# An antibody Fv against ribosomal protein S5

Our starting design was an antibody Fv, a heavy and a light variable domain, set against the strands and loops of ribosomal protein S5 from Vandammella animalimorsus. The target sequence may represent just one domain of that protein.

The target: MGVTTIVQCKGRSYVTNSVGGQRARSTISACMAAARLGKKLLHKDFAGVQRIFDLDLPEHATRWEILSKGGAT

The starting design: VH: EVKLVESGEGLVKPGGSLKLSCAASGFTFSKYYMSWVRQTPEKRLDWVAYIKDDGSKSYYADTVKGRFTISRDNARNTLYLQMSSLKSEDTAMYYCTRMGGSKTAEDRYVWGTGTTVTVSS VL: DIVMTQSQKFMSTSVGDRVSVTCKASQNVDELVAWYQQKSGQSPKVVIYSASNRLSGVPDRFTGSGSGTDFTLTISNVQSEDLAEYFCHQLDTLPLTFGGGTKLEIK

The two are predicted to dock like this:
């Protein structure tokens, strides 16, 4: 499993958990919050986020995989 | 090299059953979420089912819920789709796909070669 | 269910031209859209992920754009090997739905 984060909706804001000492938020969407965290962690190597569908999470929480640019393999 | 190879193709009558397998190689299968997607003769792509890396949770399209079961055997690097109560609209090419658990974008988008299911009277 | 609409089923173009394939989602899906290329007799292959990122090995003449509900795959300097059907796919919400496809013909 690559780097993942959980985003929770807190009022009007989507907030990630802390990963690698970093946290992010967005007033737009959970996807944007996860993407902002990904940019903080990976900088130029950030390649996007992808939702992981996990029904074990509480309501209004979503899990996201943070993707890096790959090497050849 | 990463490979997904489906098998279990068949021609079955409505109401019948069929089990598909997907043999995985070239990666640590137990670290990846897996999915089945099908393509109908009209070329429409339909997502079918999704399973966690440890097999503890499975999710189904409404059109197959209650009739299909996705499962996996991580010791054998194999994904399964048990199909029951088959209908003519289940006729399709079935692909297994690797989902989730990847570190890189290139590792995330891997599809198998497909296996054909035909449901006909 | 999120409906992914590709309004043009067929498009015809010539080598060297620029063509744009569009896809509209029935609700916001952020950037969680992938584009697939399917050549005759082959399985679909991803060319664009997260709306705008090319997979390794995909020619730079393929570009993806859009976010929210409106997405475009643009192929500049079209080549004969680009003859294929192109599908958009949203990965925001289960069920993971696909567009109906756009068949690109090269004259």
């Amino acid at each position: 499993m690559g780097v993942t984060t959980i985003v929770q909706c807190k009022g009007r804001s989507y907030v990630t958990n802390s990963v690698g000492g970093q946290r992010a938020r967005s007033t737009i969407s959970a996807c944007m919050a996860a993407a902002r965290l990904g940019k903080k962690l990976l900088h130029k190597d950030f390649a996007g986020v992808q939702r992981i569908f996990d029904l074990d999470l509480p309501e209004h929480a979503t899990r996201w995989e943070i993707l890096s640019k790959g090497g050849a393999t | 090299e990463v490979k997904l190879v489906e098998s279990g193709e068949g021609l079955v009558k409505p109401g019948g059953s069929l089990k598909l397998s997907c043999a995985a190689s070239g990666f640590t299968f137990s670290k990846y979420y897996m999915s089945w997607v099908r393509q109908t003769p009209e070329k429409r792509l339909d997502w079918v089912a999704y399973i966690k890396d440890d097999g503890s949770k499975s999710y189904y399209a409404d059109t197959v819920k209650g009739r299909f079961t996705i499962s996996r055997d991580n010791a054998r690097n194999t994904l399964y789709l048990q199909m029951s109560s088959l209908k003519s609209e289940d006729t399709a090419m079935y692909y297994c796909t690797r989902m989730g658990g990847s570190k890189t974008a290139e590792d995330r988008y891997v599809w198998g070669t497909g296996t054909t299911v035909t449901v006909s009277s | 269910d999120i409906v992914m609409t590709q309004s043009q089923k067929f498009m015809s173009t010539s080598v060297g031209d620029r063509v744009s394939v569009t896809c509209k989602a029935s609700q916001n899906v952020d950037e969680l859209v992938a584009w697939y290329q399917q050549k005759s007799g082959q399985s679909p292959k991803v060319v664009i992920y997260s709306a705008s990122n090319r997979l390794s090995g995909v020619p730079d003449r393929f570009t993806g754009s859009g976010s929210g509900t409106d997405f475009t795959l643009t192929i500049s300097n079209v080549q004969s090997e680009d003859l294929a059907e192109y599908f958009c796919h949203q990965l925001d919400t289960l069920p993971l739905t696909f567009g109906g496809g756009t068949k690109l013909e090269i004259k």

Every structure and every verdict on binding here came from computation, and none from experiment. Binder residues carry H: or L: for their chain, target residues have no prefix, and numbering runs sequentially along each chain, without an antibody numbering scheme.

At the outset, CDR-H3 lay along the target strand carrying E65 and S68, making backbone hydrogen bonds, while H:R108 formed a salt bridge with E65. CDR-H2 offered lysines to D56 and tyrosines to F53 and L55. The light chain covered C31, A47, Q50 and the F53 region. A script chose the mutations, and each design was compared with the baseline, meaning the best design up to then.

## Around E65 and A47

We began in CDR-H3 with H:R108->Y, and computed binding went down sharply. The arginine had rested against Q50 and paired with E65. With tyrosine, no reliable pose emerged, so there were no new contacts to read. A neutral ring cannot form that salt bridge, which may have been the trouble.

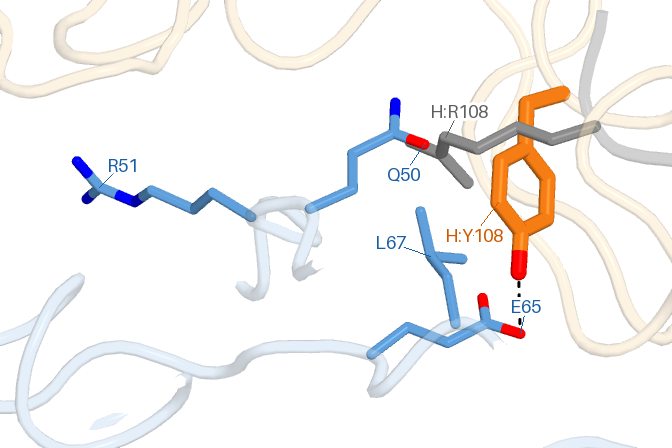
H:R108->Y near Q50, R51, E65 and L67, with the old side chain gray, the new one orange and target residues blue. Here and below, any dashes link polar atoms that lie close in one sampled model; the description keeps to bonds found in a majority of the models.

H:Y33->R, in CDR-H1, was predicted to be damaging. The arginine kept the tyrosine's contact with I52 and added a salt bridge to E65. But E65 lost its bridge to H:R108 and its hydrogen bond to the H:S102 backbone. The newcomer seems to have competed for a carboxylate that already had partners.

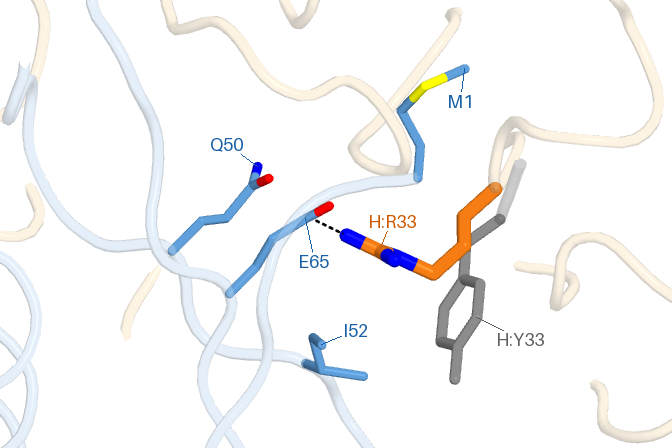
H:Y33->R with the target's Q50, I52 and E65.

In the light framework, L:Y49->F scored level with the baseline and was not kept. Either ring lay against A47, suggesting that the hydroxyl contributed little at this stage.

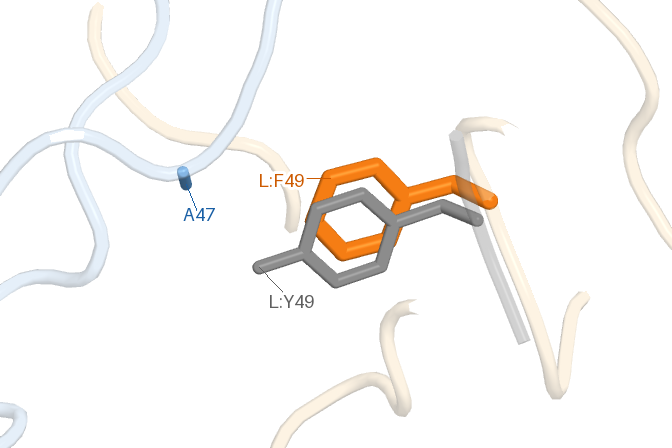
L:Y49->F beside the target's A47.

## The heavy-chain loops and the target's N-terminus

H:M99->G, at the base of CDR-H3, was predicted to be advantageous and became the baseline. Neither residue made lasting contact with the target, and elsewhere H:R108 stopped leaning on Q50, so the contacts did not explain the gain. Glycine may have given the loop room to settle.

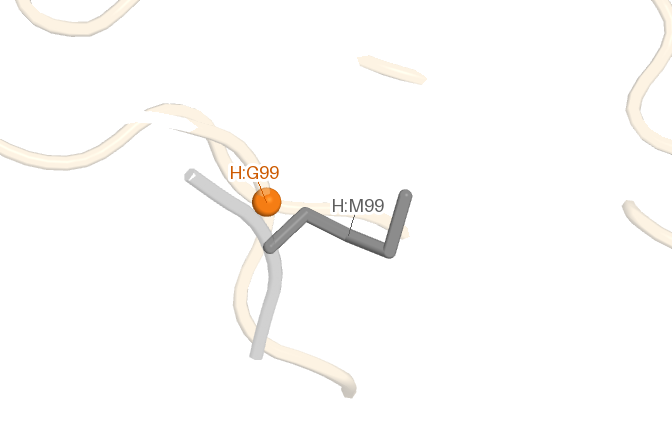
H:M99->G, with no target residue near enough to draw.

Back in CDR-H1, H:K31->S was predicted to be tolerated. The lysine had been touching M1; serine let go, while H:Y59 picked up a hydrogen bond to the F53 backbone. The M1 contact looked dispensable, but with no net gain the lysine stayed.

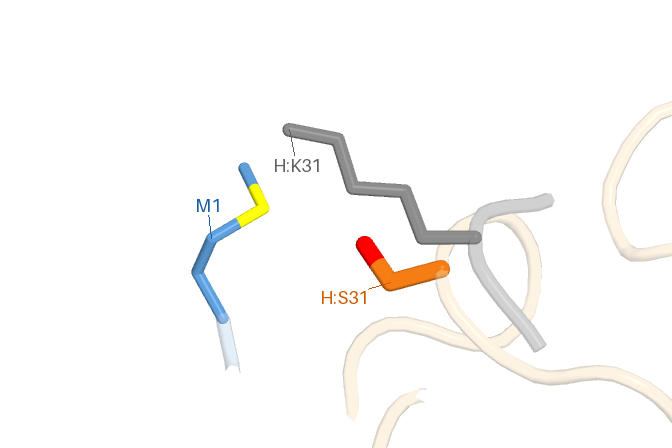
H:K31->S next to the target's M1.

With H:G101->E, the design scored far below the baseline. This CDR-H3 glycine had hydrogen-bonded to E65 through its backbone, and the mutant could not be placed with confidence. Glutamate plausibly crowded a close approach and brought one negative charge up against another.

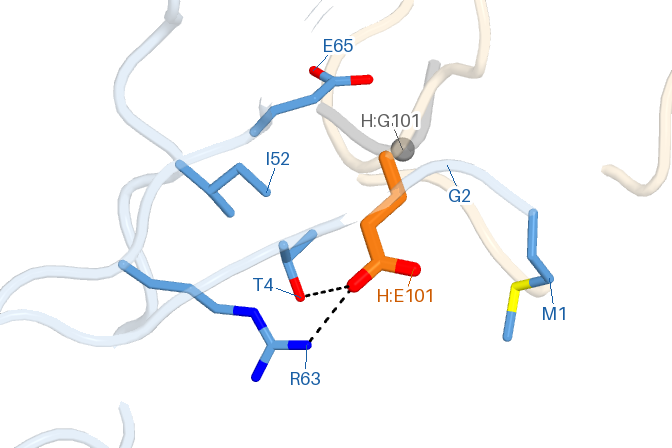
H:G101->E among the target's M1, G2, I52, R63 and E65.

H:G99->K sent computed binding steeply down. Lysine, like glycine, found no stable partner on the target, yet the hydrogen bond from the L:L91 backbone to Q50 disappeared. Glycine had now outscored both methionine and lysine, which suggested that a long side chain here, especially a charged one, disturbed the surrounding loops.

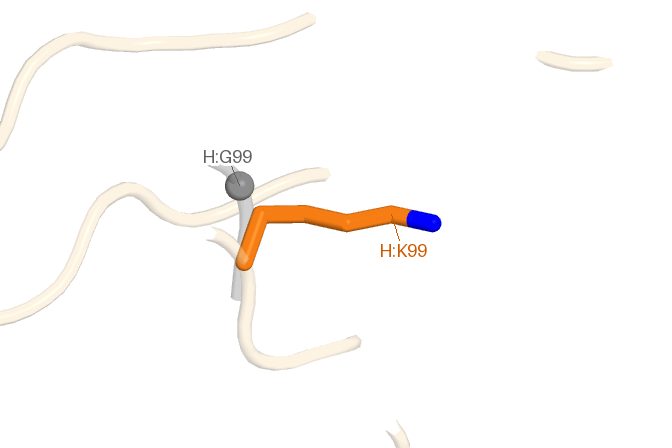
H:G99->K, with no target residue within drawing range.

## CDR-H3 and the light-chain loops

The pair H:A105->P and L:T93->S scored above the baseline, and both were carried forward. The alanine had shared a backbone hydrogen bond with S68. Proline, which lacks an amide hydrogen, gave that up and nestled against A47 and L67, a natural setting for its nonpolar ring. In CDR-L3, threonine had grazed F53, and serine grazed both R51 and F53. Hydrogen bonds also formed from H:Y109 to Q50 and from L:Y49 to the A47 backbone. Neither mutation was tested alone, so the credit stayed shared.

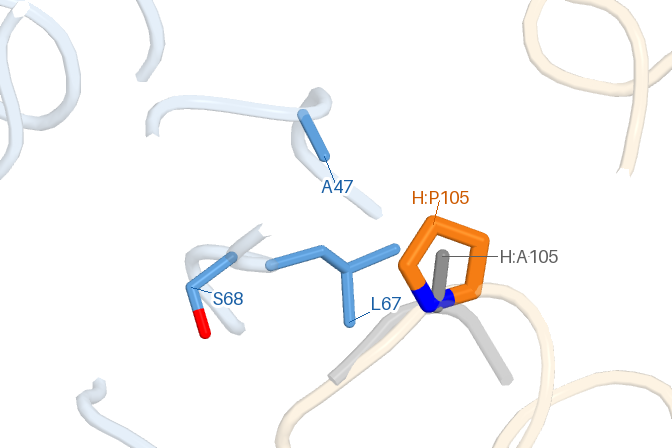
H:A105->P with the target's A47, L67 and S68.

Together, L:N53->R and L:L96->K were predicted to be severely damaging. The CDR-L2 asparagine had by then only brushed A47, while the CDR-L3 leucine had sat against F53. No dependable pose was found for the mutant. A charge beside that hydrophobic ring was a reasonable suspect, though the arginine could have contributed too.

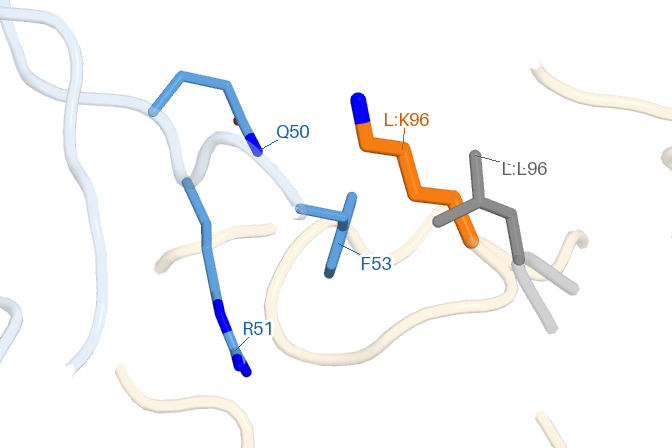
L:L96->K laid onto the earlier design's pose, with Q50, R51 and F53.

Computed binding also fell a long way with H:T104->S and H:R108->K. The threonine had skimmed the stretch from L67 to G70, whereas serine reached only L67 and S68. Lysine lay against Q50 but, despite its positive charge, made no salt bridge to E65. Arginine's reach and broad guanidinium group may have been needed, as the tyrosine result also suggested, but this pair could not isolate that.

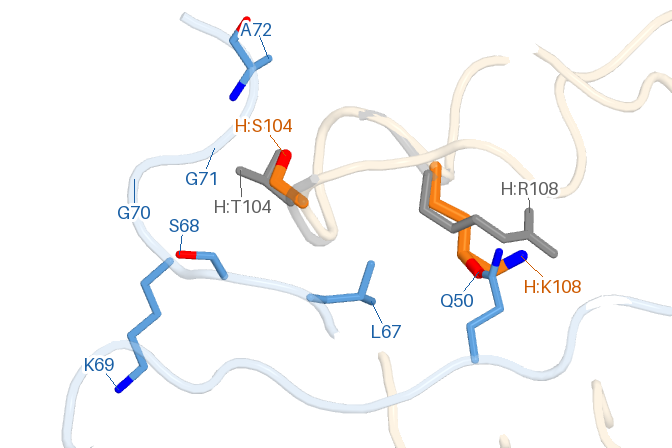
H:T104->S and H:R108->K with Q50 and the target stretch from L67 to A72.

## M1 and Q50

H:K31->V scored below the baseline. Valine touched M1 as lysine had, and new hydrogen bonds joined H:Y33 to D54 and the H:G101 backbone to that of G2. Those contacts did not account for the drop. Since serine had been tolerated, this position perhaps preferred a polar side chain.

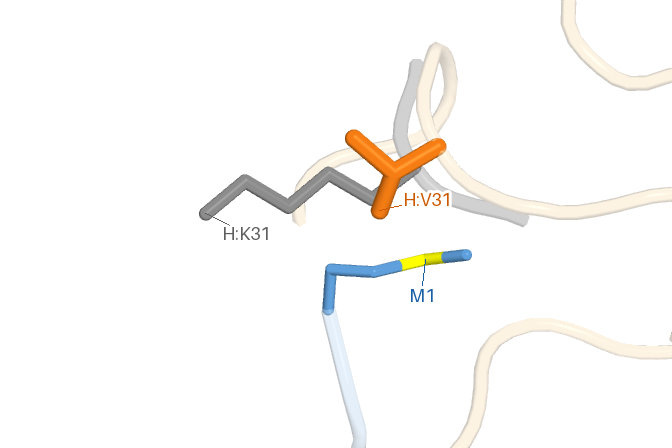
H:K31->V against the target's M1.

In CDR-L3, L:L91->N left computed binding about where it was, and leucine stayed. Leucine had pressed against Q50 and hydrogen-bonded to it through the backbone; asparagine made only glancing contact with Q50, R51 and F53. Apparently the leucine's contacts could be loosened at little cost.

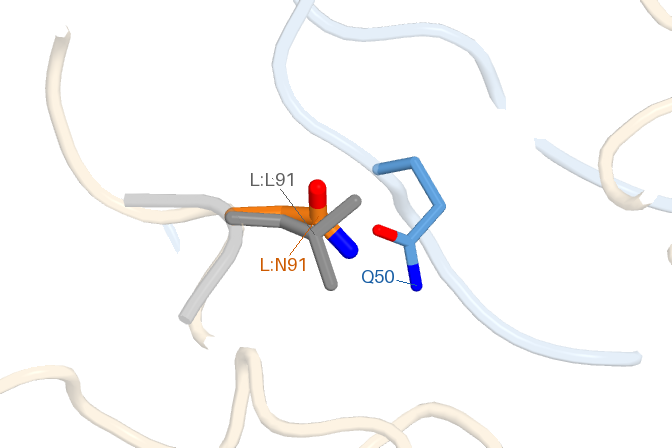
L:L91->N beside the target's Q50.

## The F53 to L55 loop and the E65 to S68 strand

The combination of H:Y59->S and H:S102->N was predicted to be damaging. In CDR-H2, the tyrosine had both rested on L55 and hydrogen-bonded to its backbone; the much shorter serine kept only the touch. Asparagine preserved the backbone bond from H:S102 to E65 and added some packing there, while H:K52 lost a salt bridge to D54. The cost may have arisen along the L55 loop, though either mutation could have been responsible.

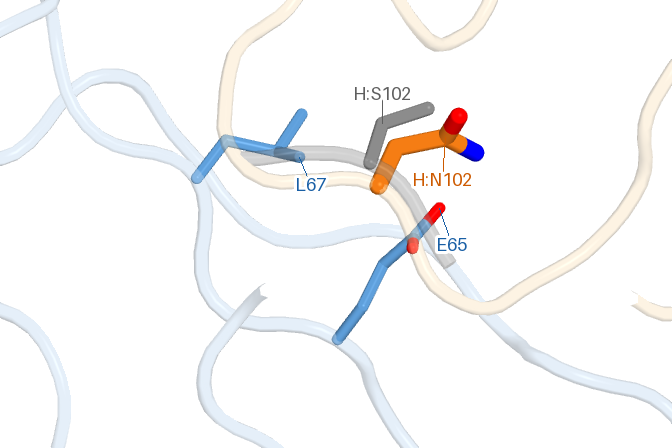
H:S102->N with the target's E65 and L67.

H:Y59->W with L:D92->I likewise scored below the baseline. Tryptophan spread across F53 and L55 but made no hydrogen bond to the L55 backbone. Isoleucine retained the aspartate's backbone bond to R51, though it removed a negative charge near that arginine. Both replacements of H:Y59 had lost the same bond, hinting that the hydroxyl mattered, but each came with a second mutation.

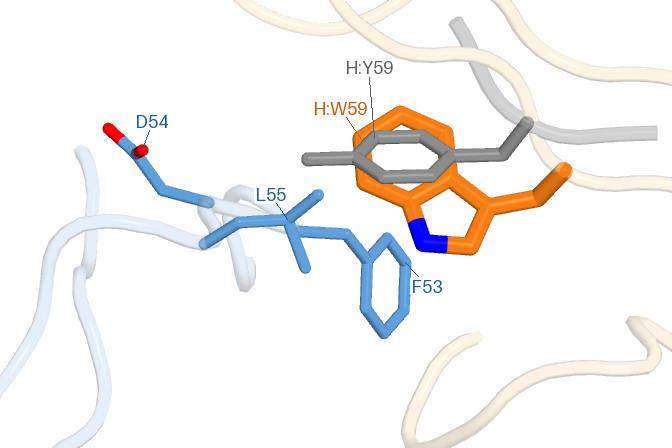
H:Y59->W with the target's F53, D54 and L55.

For H:K103->G with H:P105->A, computed binding went down heavily. Glycine kept the backbone bonds to S68 and added one to E65, but lost the lysine's contact with M1. Alanine recovered its backbone bond to S68 and surrendered the proline's packing on A47 and L67. The A47 backbone traded L:Y49 for L:N53, and the bridge from H:K52 to D54 vanished. Extra backbone bonds evidently did not compensate, perhaps because the two changes together left the loop more flexible and less well packed.

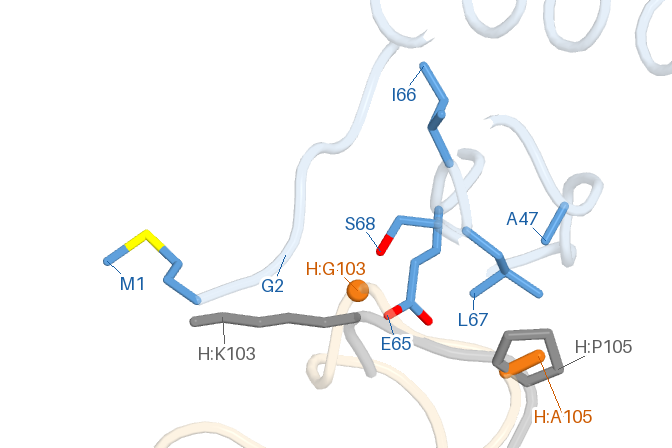
H:K103->G and H:P105->A with M1, A47 and the target strand from E65 to S68.

## The light chain at Q50

L:L91->S was predicted to be advantageous and became the baseline. In place of leucine's packing and backbone bond, serine hydrogen-bonded to Q50 through its side chain, and L:D30 gained a hydrogen bond to S29. Asparagine had brought no benefit, so polarity alone seemed insufficient; a short hydroxyl probably fitted the glutamine's amide better.

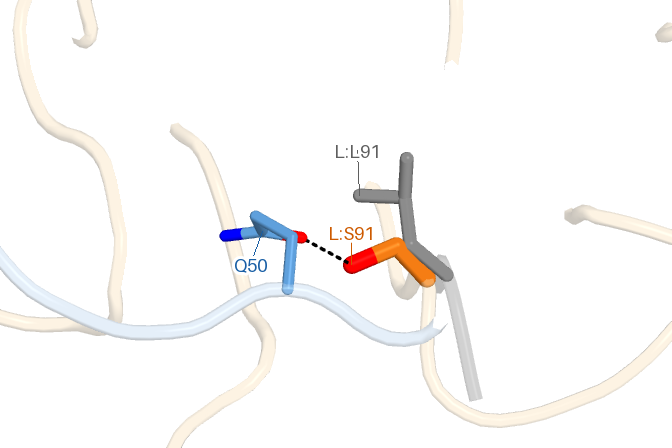
L:L91->S beside the target's Q50.

## The whole interface

That design was the best overall. It carried H:M99->G, H:A105->P, L:T93->S and L:L91->S, scored far above the start, and had a confidently predicted interface.

Its sequence: VH: EVKLVESGEGLVKPGGSLKLSCAASGFTFSKYYMSWVRQTPEKRLDWVAYIKDDGSKSYYADTVKGRFTISRDNARNTLYLQMSSLKSEDTAMYYCTRGGGSKTPEDRYVWGTGTTVTVSS VL: DIVMTQSQKFMSTSVGDRVSVTCKASQNVDELVAWYQQKSGQSPKVVIYSASNRLSGVPDRFTGSGSGTDFTLTISNVQSEDLAEYFCHQSDSLPLTFGGGTKLEIK

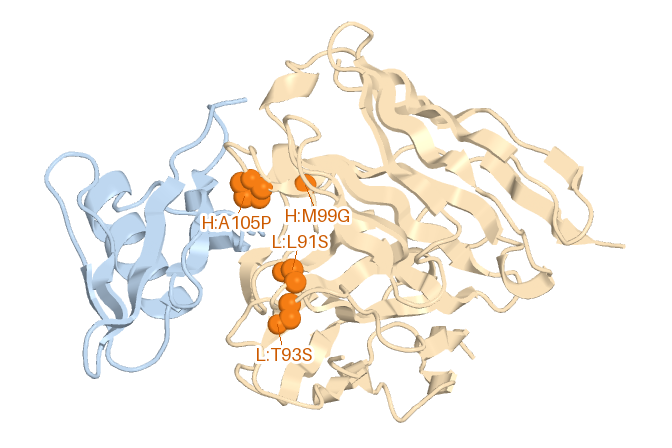
The final complex, with the target pale blue, the binder pale orange and side chains that differ from the start as orange spheres.

So what did this target want? The predictions favored a CDR-H3 whose backbone met E65 and S68, with glycine at H:101 and arginine at H:108 bridging to E65. They favored glycine at H:99, away from the target, and proline at H:105 against A47 and L67, although the proline was only ever judged alongside other changes.

Around Q50, the preferred model placed hydroxyls from L:S91, L:S50 and H:Y109. The hydrophobic I52, F53 and L55 were covered by H:Y33, H:Y50, H:Y59, L:L94 and L:L96, while H:K52 and H:K57 answered the acidic D54 and D56. Several of these were never mutated, so their roles rested on modelled contacts alone.

The predictions argued against an acid or a competing arginine near E65, a long side chain at H:99 and valine at H:31. Less directly, they discouraged a charge against F53 and the loss of the H:Y59 hydroxyl. Above all, a new contact did not guarantee better predicted binding, particularly when it displaced an existing one.